Side chains at the interface of a minibinder and a bacterial monooxygenase

The starting design is an 84-residue minibinder that rests two helices and their connecting loop against a bacterial monooxygenase. All structures and binding outcomes here are computed, not measured.

Target sequence: MNNHLFIIARIFPKTEFFAQAKQAILSIVPNTLEEEGCLQFAVHEDGKCLFLYEEWRSQEDLEKHYTMPYIAPIFEAYKEWLKEPVEINKLERLV

Starting binder: MGEYRKLVQIVINLAKDFPGSYPVIMYQFEFFIDALKGKVDMEYVKKAEERLKKLKPSKEMIEVLEEVLERLAKILDEKEAANQ

Predicted starting complex, target first:
Amino acid sequence: MNNHLFIIARIFPKTEFFAQAKQAILSIVPNTLEEEGCLQFAVHEDGKCLFLYEEWRSQEDLEKHYTMPYIAPIFEAYKEWLKEPVEINKLERLV
Amino acid sequence: MGEYRKLVQIVINLAKDFPGSYPVIMYQFEFFIDALKGKVDMEYVKKAEERLKKLKPSKEMIEVLEEVLERLAKILDEKEAANQ
Repeated sequence: MNNHLFIIARIFPKTEFFAQAKQAILSIVPNTLEEEGCLQFAVHEDGKCLFLYEEWRSQEDLEKHYTMPYIAPIFEAYKEWLKEPVEINKLERLV
Repeated sequence: MGEYRKLVQIVINLAKDFPGSYPVIMYQFEFFIDALKGKVDMEYVKKAEERLKKLKPSKEMIEVLEEVLERLAKILDEKEAANQ
């Protein structure tokens, strides 16, 4: 059994800011995928929320990701764009 | 559960699951505080923020965060109930 960290983040923008939030999240994907500890970073949406399915080598690598300079502007923009705080759920992979 | 208590639980769960993710915990806390601007006495809120910023990621930081956020959510839920 590997010790990789699996999470799903749910981003719930206000309707008028959905497109902006989506574009901002998509814009950081290339930098995120270049991080040594990022093993998977997949962005999905259902028209109301964005869902980020992520696999990290370790929790420490995810914590490093949160300190990257391209992340801070996203969280600052969230104060205006989001209807709810970001929800992050830790997952256990079954298969 | 009231609307604000639900939002607070999201932030508290993040802090419990990822205590070493201090910057993200603080961004989520600030999100909640910004939503409260103009709705509560900001002196309490500013003192609570200062207290949390001095703490390092720890069990104590999570306990303080829980205390502060639950109190603020209670105030907001009571205000919304009173205005209905």

The binder's first helix lays L7, I10, V11 and L14 along the target stretch from E84 to I88. In the binder's loop, F18 reaches target strand residues L5, I7, I88 and K90. The second helix covers target Y66, F75 and K79 and hydrogen-bonds to the backbone of target V86. This design is the first lead, and every edit is to the binder.

In the second helix, Q28 makes that backbone bond, while F31 touches target K79, L82, E84 and P85. How is Q28M/F31H expected to bind relative to the current lead? Binding is likely impaired, and the candidate has no reliable pose. Methionine cannot replace the amide's hydrogen bond and histidine is more polar than phenylalanine, so either edit could be responsible.

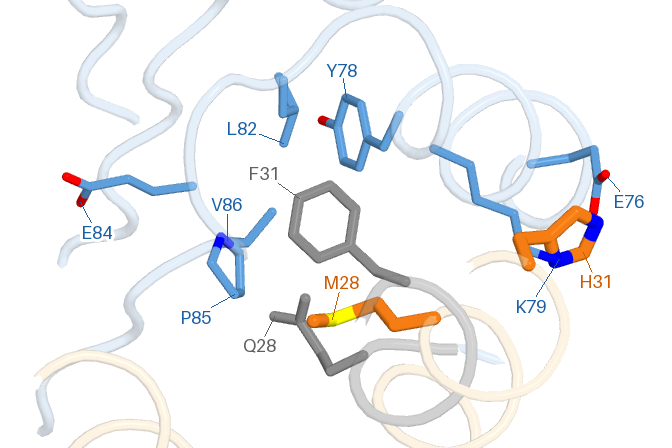
Q28M/F31H is laid onto the earlier pose near target L82, P85 and V86, with old side chains gray, new ones orange and target residues blue. Each close-up shows one of several predicted models, with close polar atoms joined by dashes; some don't hold up in repeat predictions, and the text doesn't count them.

L14F/F31L enlarges a first-helix residue resting on target I88 and removes the ring beside target L82 and P85. Is this a stronger or a weaker binder than the lead? A weaker one, by prediction. Its placement is uncertain, so contacts cannot say why, though crowding near target I88 is possible.

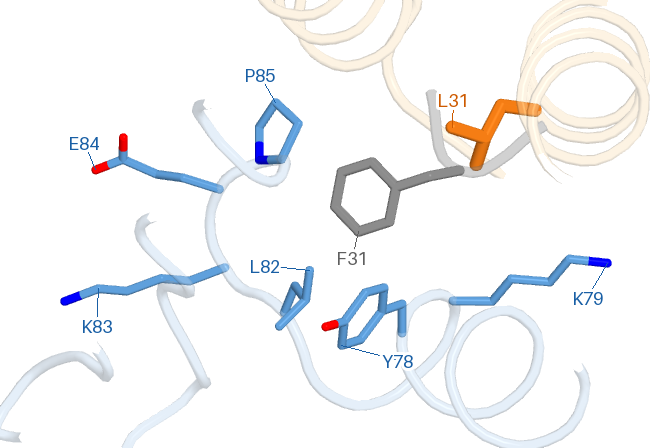
F31L is shown beside target K79, L82 and P85.

In the second helix, V24 touches target Y66 and F75, and binder Y27 touches the same F75. Does V24I/Y27M bind more tightly or more loosely than the lead? It is modelled as tighter and becomes the current lead. I24 keeps both aromatic partners, M27 reaches target F75, Y78 and K79, and binder P23 now meets F75 too. Flexible, nonpolar methionine may follow this surface better than tyrosine, but the two edits are not tested separately.

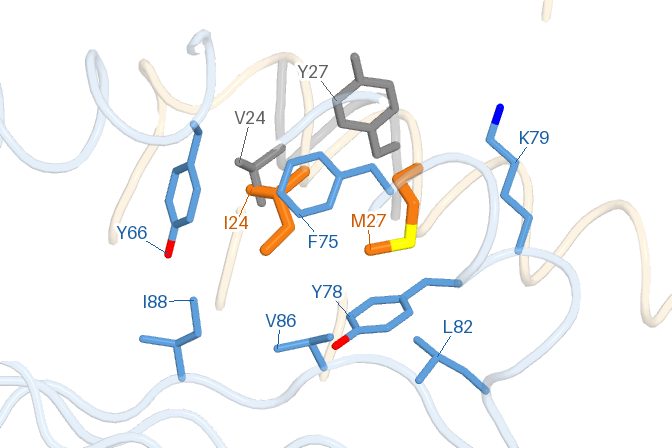
V24I/Y27M is shown among target Y66, F75, Y78 and K79.

M27W/F31E enlarges that methionine and puts an acid where F31 lies along target L82 through P85. Would it be preferred over the lead? No, the lead is predicted to bind far better. The candidate cannot be placed with confidence. Tryptophan may be too bulky, and glutamate may be repelled by target E84.

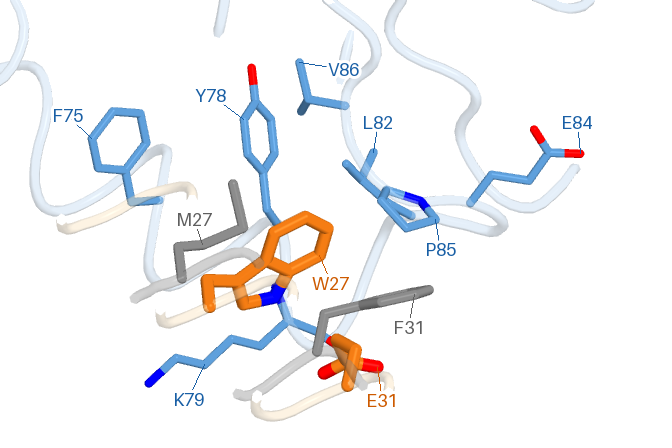
M27W/F31E is shown near target F75, Y78, L82 and E84.

Q28N shortens the amide that lies against target P85 and bonds to the V86 backbone. For someone considering an order, does it bind better or worse than the lead? Predicted binding improves, and the edit is carried forward. N28 keeps those contacts and binder M27 gains target V86, although some contacts with target Q59 and E63 disappear. The shorter amide may let the helix settle closer while preserving the bond.

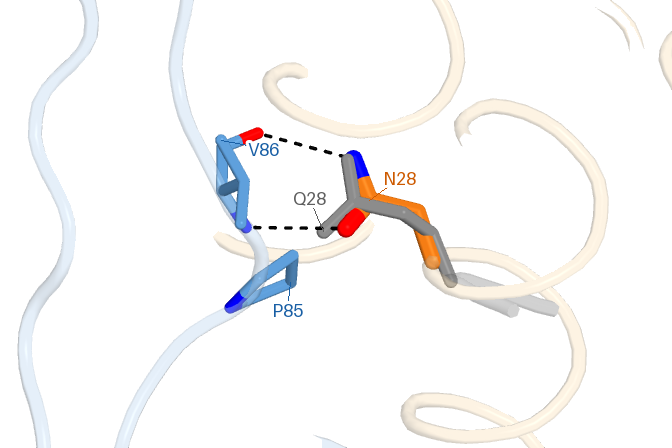
Q28N is shown next to target P85 and V86.

Binder P23, early in the second helix, sits against target Y66 and F75. What is the expected outcome of P23I relative to the lead? Binding is likely much impaired, and no dependable pose emerges. Proline's compact ring may both fit this spot and shape the start of the helix.

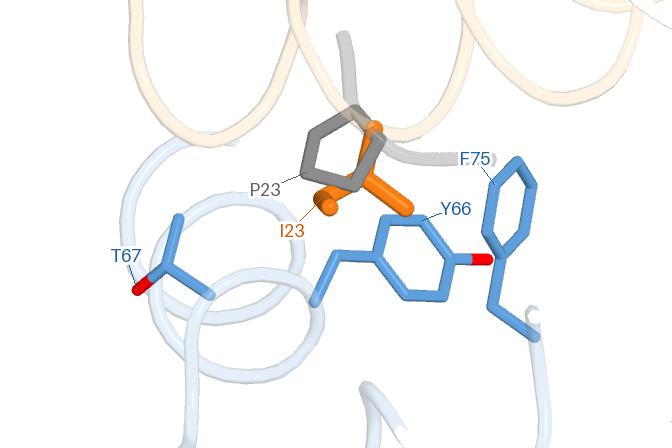
P23I is shown near target Y66, T67 and F75.

S21Y puts a large ring on a small loop residue that touches target Y66. Is the candidate stronger or weaker than the lead? It is computed to be far weaker. Y21 reaches target Q59, L62, E63 and Y66, but binder F18 loses target L5 and L62, and binder V11 loses target P85. The new contacts seem to come at the cost of more useful packing.

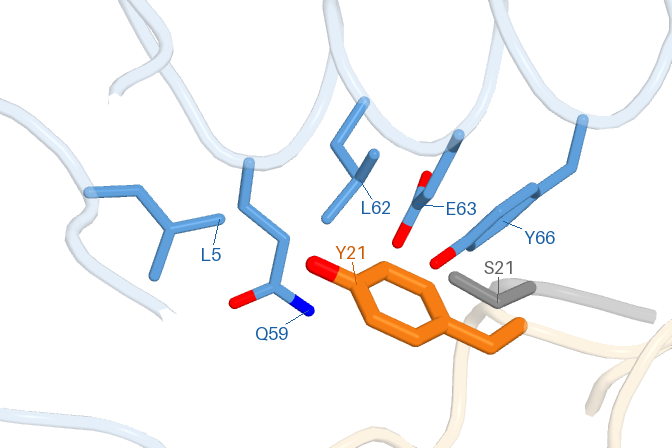
S21Y is shown beside target Q59, L62, E63 and Y66.

P23L replaces the proline against target Y66 and F75 with leucine. Is binding tighter or looser than the lead's? Much looser, in the model. L23 touches target T67 instead of the two rings, and binder N28 loses its packing against target V86. Together with P23I, this suggests that a larger nonpolar side chain cannot substitute for proline's shape.

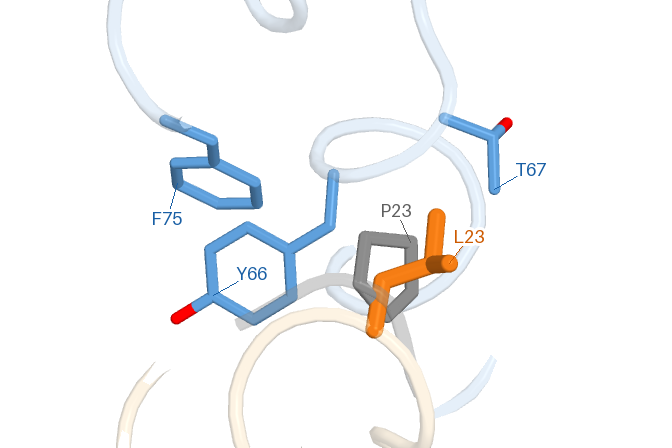
P23L is shown with target Y66, T67 and F75.

In the first helix, I10 rests on target P85 and E87. Would I10W be preferred for engaging the target? No, the lead is expected to bind much better. W10 keeps target E87 but trades P85 for E84, and binder D17 loses its backbone hydrogen bond to target K90. The large ring probably disturbs how the helix lies along the strand.

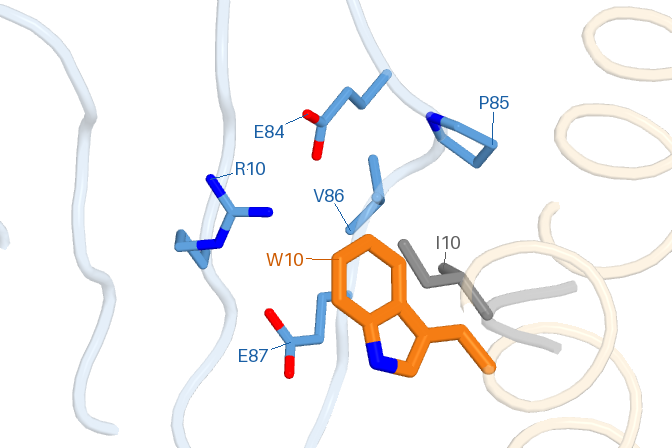
I10W is shown near target E84, P85 and E87.

Binder M27 now lies among target F75, Y78, K79, L82 and V86. Would ordering M27E give a better or a worse binder than the lead? Predicted binding drops sharply, and the pose is unresolved. Despite the nearby target K79, burying a charge in this mostly nonpolar patch is likely costly.

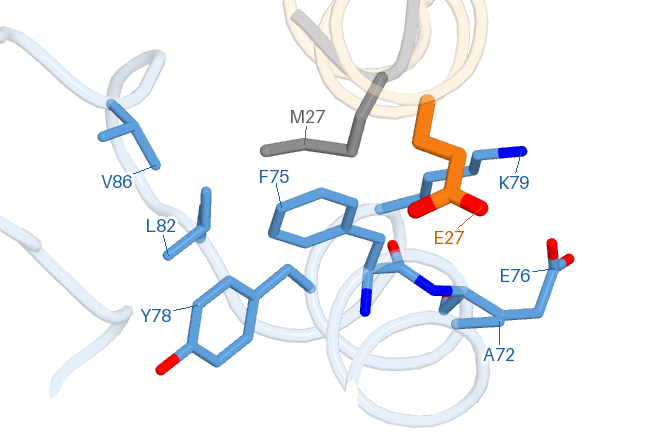
M27E is laid onto the earlier pose among target F75, Y78, K79 and L82.

P19D/I24W changes a loop proline that grazes target Q59 and the isoleucine against target Y66, F75 and V86. How is it expected to compare with the lead? Binding is likely greatly impaired. D19 has no lasting partner, while W24 hydrogen-bonds to target Y66 and touches F75, Y78, V86 and I88. Binder L7, I10 and V11 each lose a contact with target E84 or P85. Tryptophan may lever the first helix away, though the loop edit could also contribute.

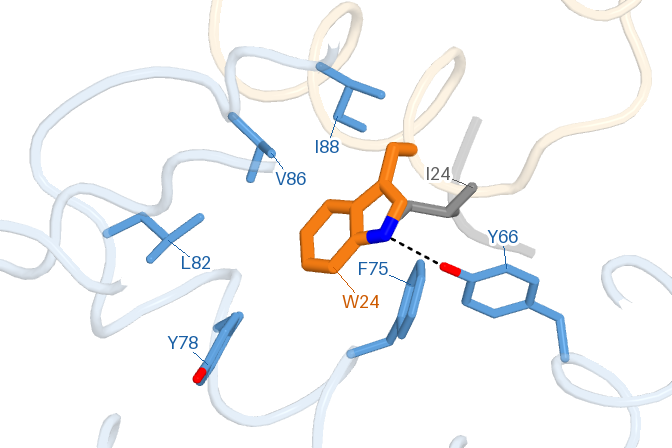
I24W is shown among target Y66, F75, Y78, V86 and I88.

N28V puts a branched nonpolar side chain in place of the amide bonded to target V86. Is this binder stronger or weaker than the lead? Far weaker, by prediction, with no trustworthy placement. Valine's side chain cannot make that hydrogen bond, which plausibly explains the loss.

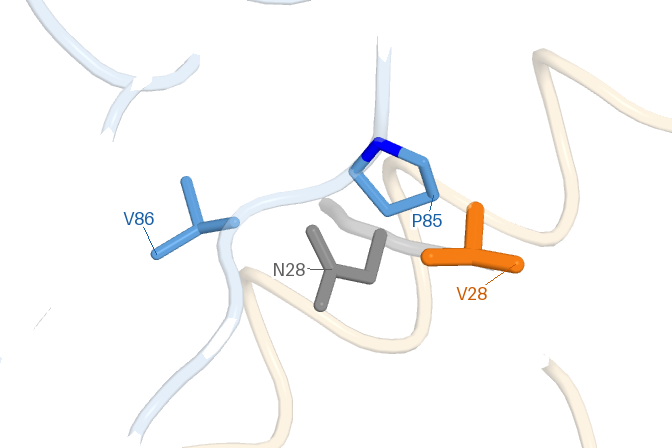
N28V is laid onto the earlier pose beside target P85 and V86.

Binder I10 touches target P85 and E87, and binder F18 nestles among target L5, I7, L62, I88 and K90. Is I10K/F18K tighter or looser than the lead? It is modelled as far looser, and its position is uncertain. Both edits swap nonpolar packing for a charge, and K18 might also be repelled by target K90, but their shares cannot be separated.

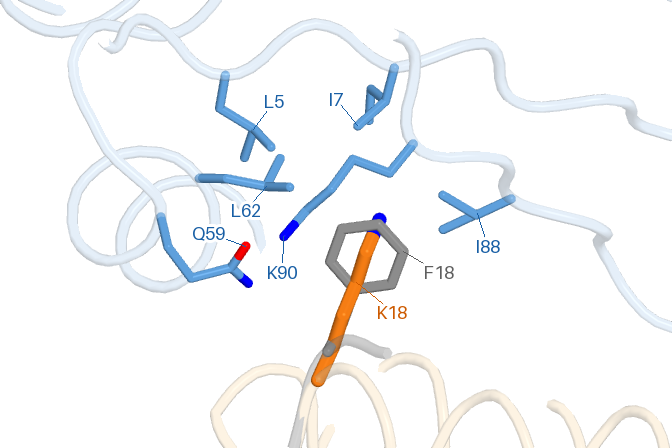
F18K is shown near target L5, I7, L62, I88 and K90.

In the first helix, K6 forms a salt bridge with target E84, while binder F31 spans target K79 and L82 through P85. Would K6R/F31V be preferred over the lead? Yes, it is predicted to bind better and becomes the current lead. R6 keeps the salt bridge, though it approaches the like charge of target R10, and V31 retains target L82, E84 and P85. Binder D17 and F18 regain target Q59 and binder G20 regains target E63, while binder E30 loses its salt bridge to target K79. The smaller valine may let the binder reseat, but neither edit can be credited alone.

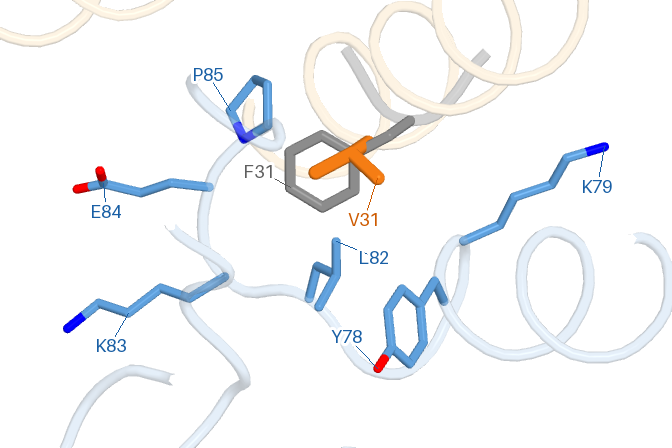
F31V is shown beside target L82, E84 and P85.

N28Y/E30Q replaces the amide against target P85 and V86 and neutralizes a second-helix glutamate resting on target K79. As a candidate to order, is it better or worse than the lead? Much worse in computed binding, with a changed pose. Y28 bonds to the target V86 backbone but loses the packing there, and Q30 only brushes target K79. Tyrosine is probably too large for the site, although E30Q may contribute.

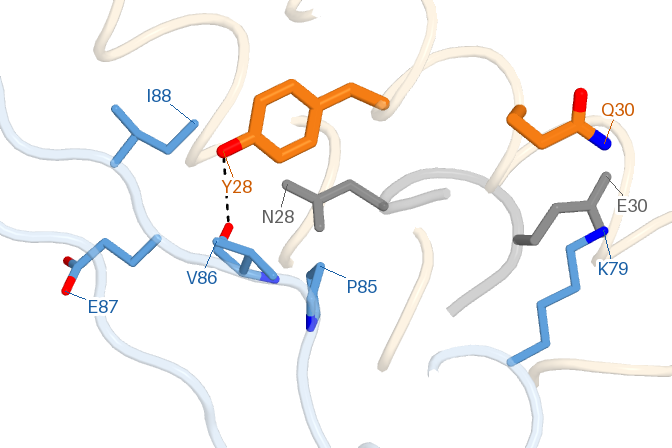
N28Y/E30Q is shown near target K79, P85 and V86.

In the second helix, F32 makes only glancing contact with target P85. What is expected of F32L relative to the lead? Binding is likely improved, and the edit is kept. L32 still only grazes target P85, while binder G20 loses its bond to target E63 and binder M27 loses target V86. The contacts do not explain the gain.

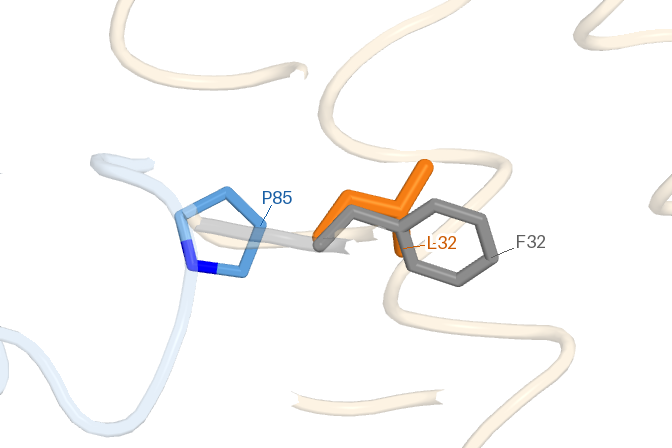
F32L is shown next to target P85.

The best design overall carries K6R/V24I/Y27M/Q28N/F31V/F32L and is predicted to bind far better than the start.

Final binder: MGEYRRLVQIVINLAKDFPGSYPIIMMNFEVLIDALKGKVDMEYVKKAEERLKKLKPSKEMIEVLEEVLERLAKILDEKEAANQ

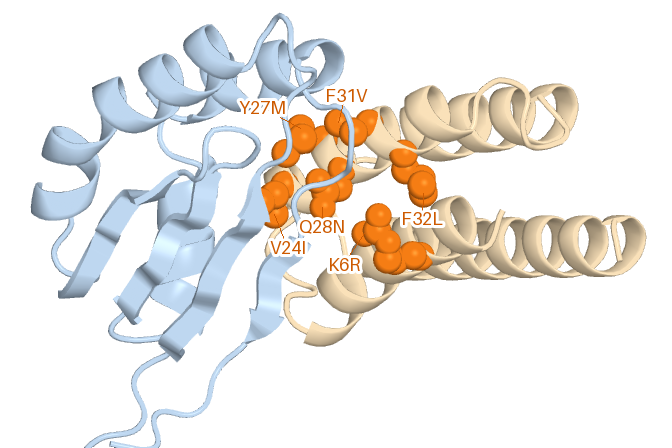
The whole final complex is shown with the target pale blue, the binder pale orange and the side chains that differ from the start as orange spheres.

For this target, the predictions favor a closely fitted nonpolar face around a hydrogen bond to the V86 backbone. Asparagine at binder position 28 supplies that bond best among the residues tried. Binder P23, I24 and M27 cover the target's aromatic patch of Y66, F75 and Y78, which appears to suit compact or flexible nonpolar side chains. Aliphatic binder residues at 7, 10, 11 and 14 follow target E84 through I88, and the ring of binder F18 occupies the patch around target L5, I7 and L62.

At binder position 31, valine is favored when paired with R6, whose positive charge meets target E84, and leucine is preferred to phenylalanine at 32. The predictions argue against large rings at 10 and 21, replacing P23, an acid at 27 and losing the amide at 28. Tryptophan at 24 or 27 and charges at 10, 18 or 31 also look unfavorable, though that evidence comes only from paired edits.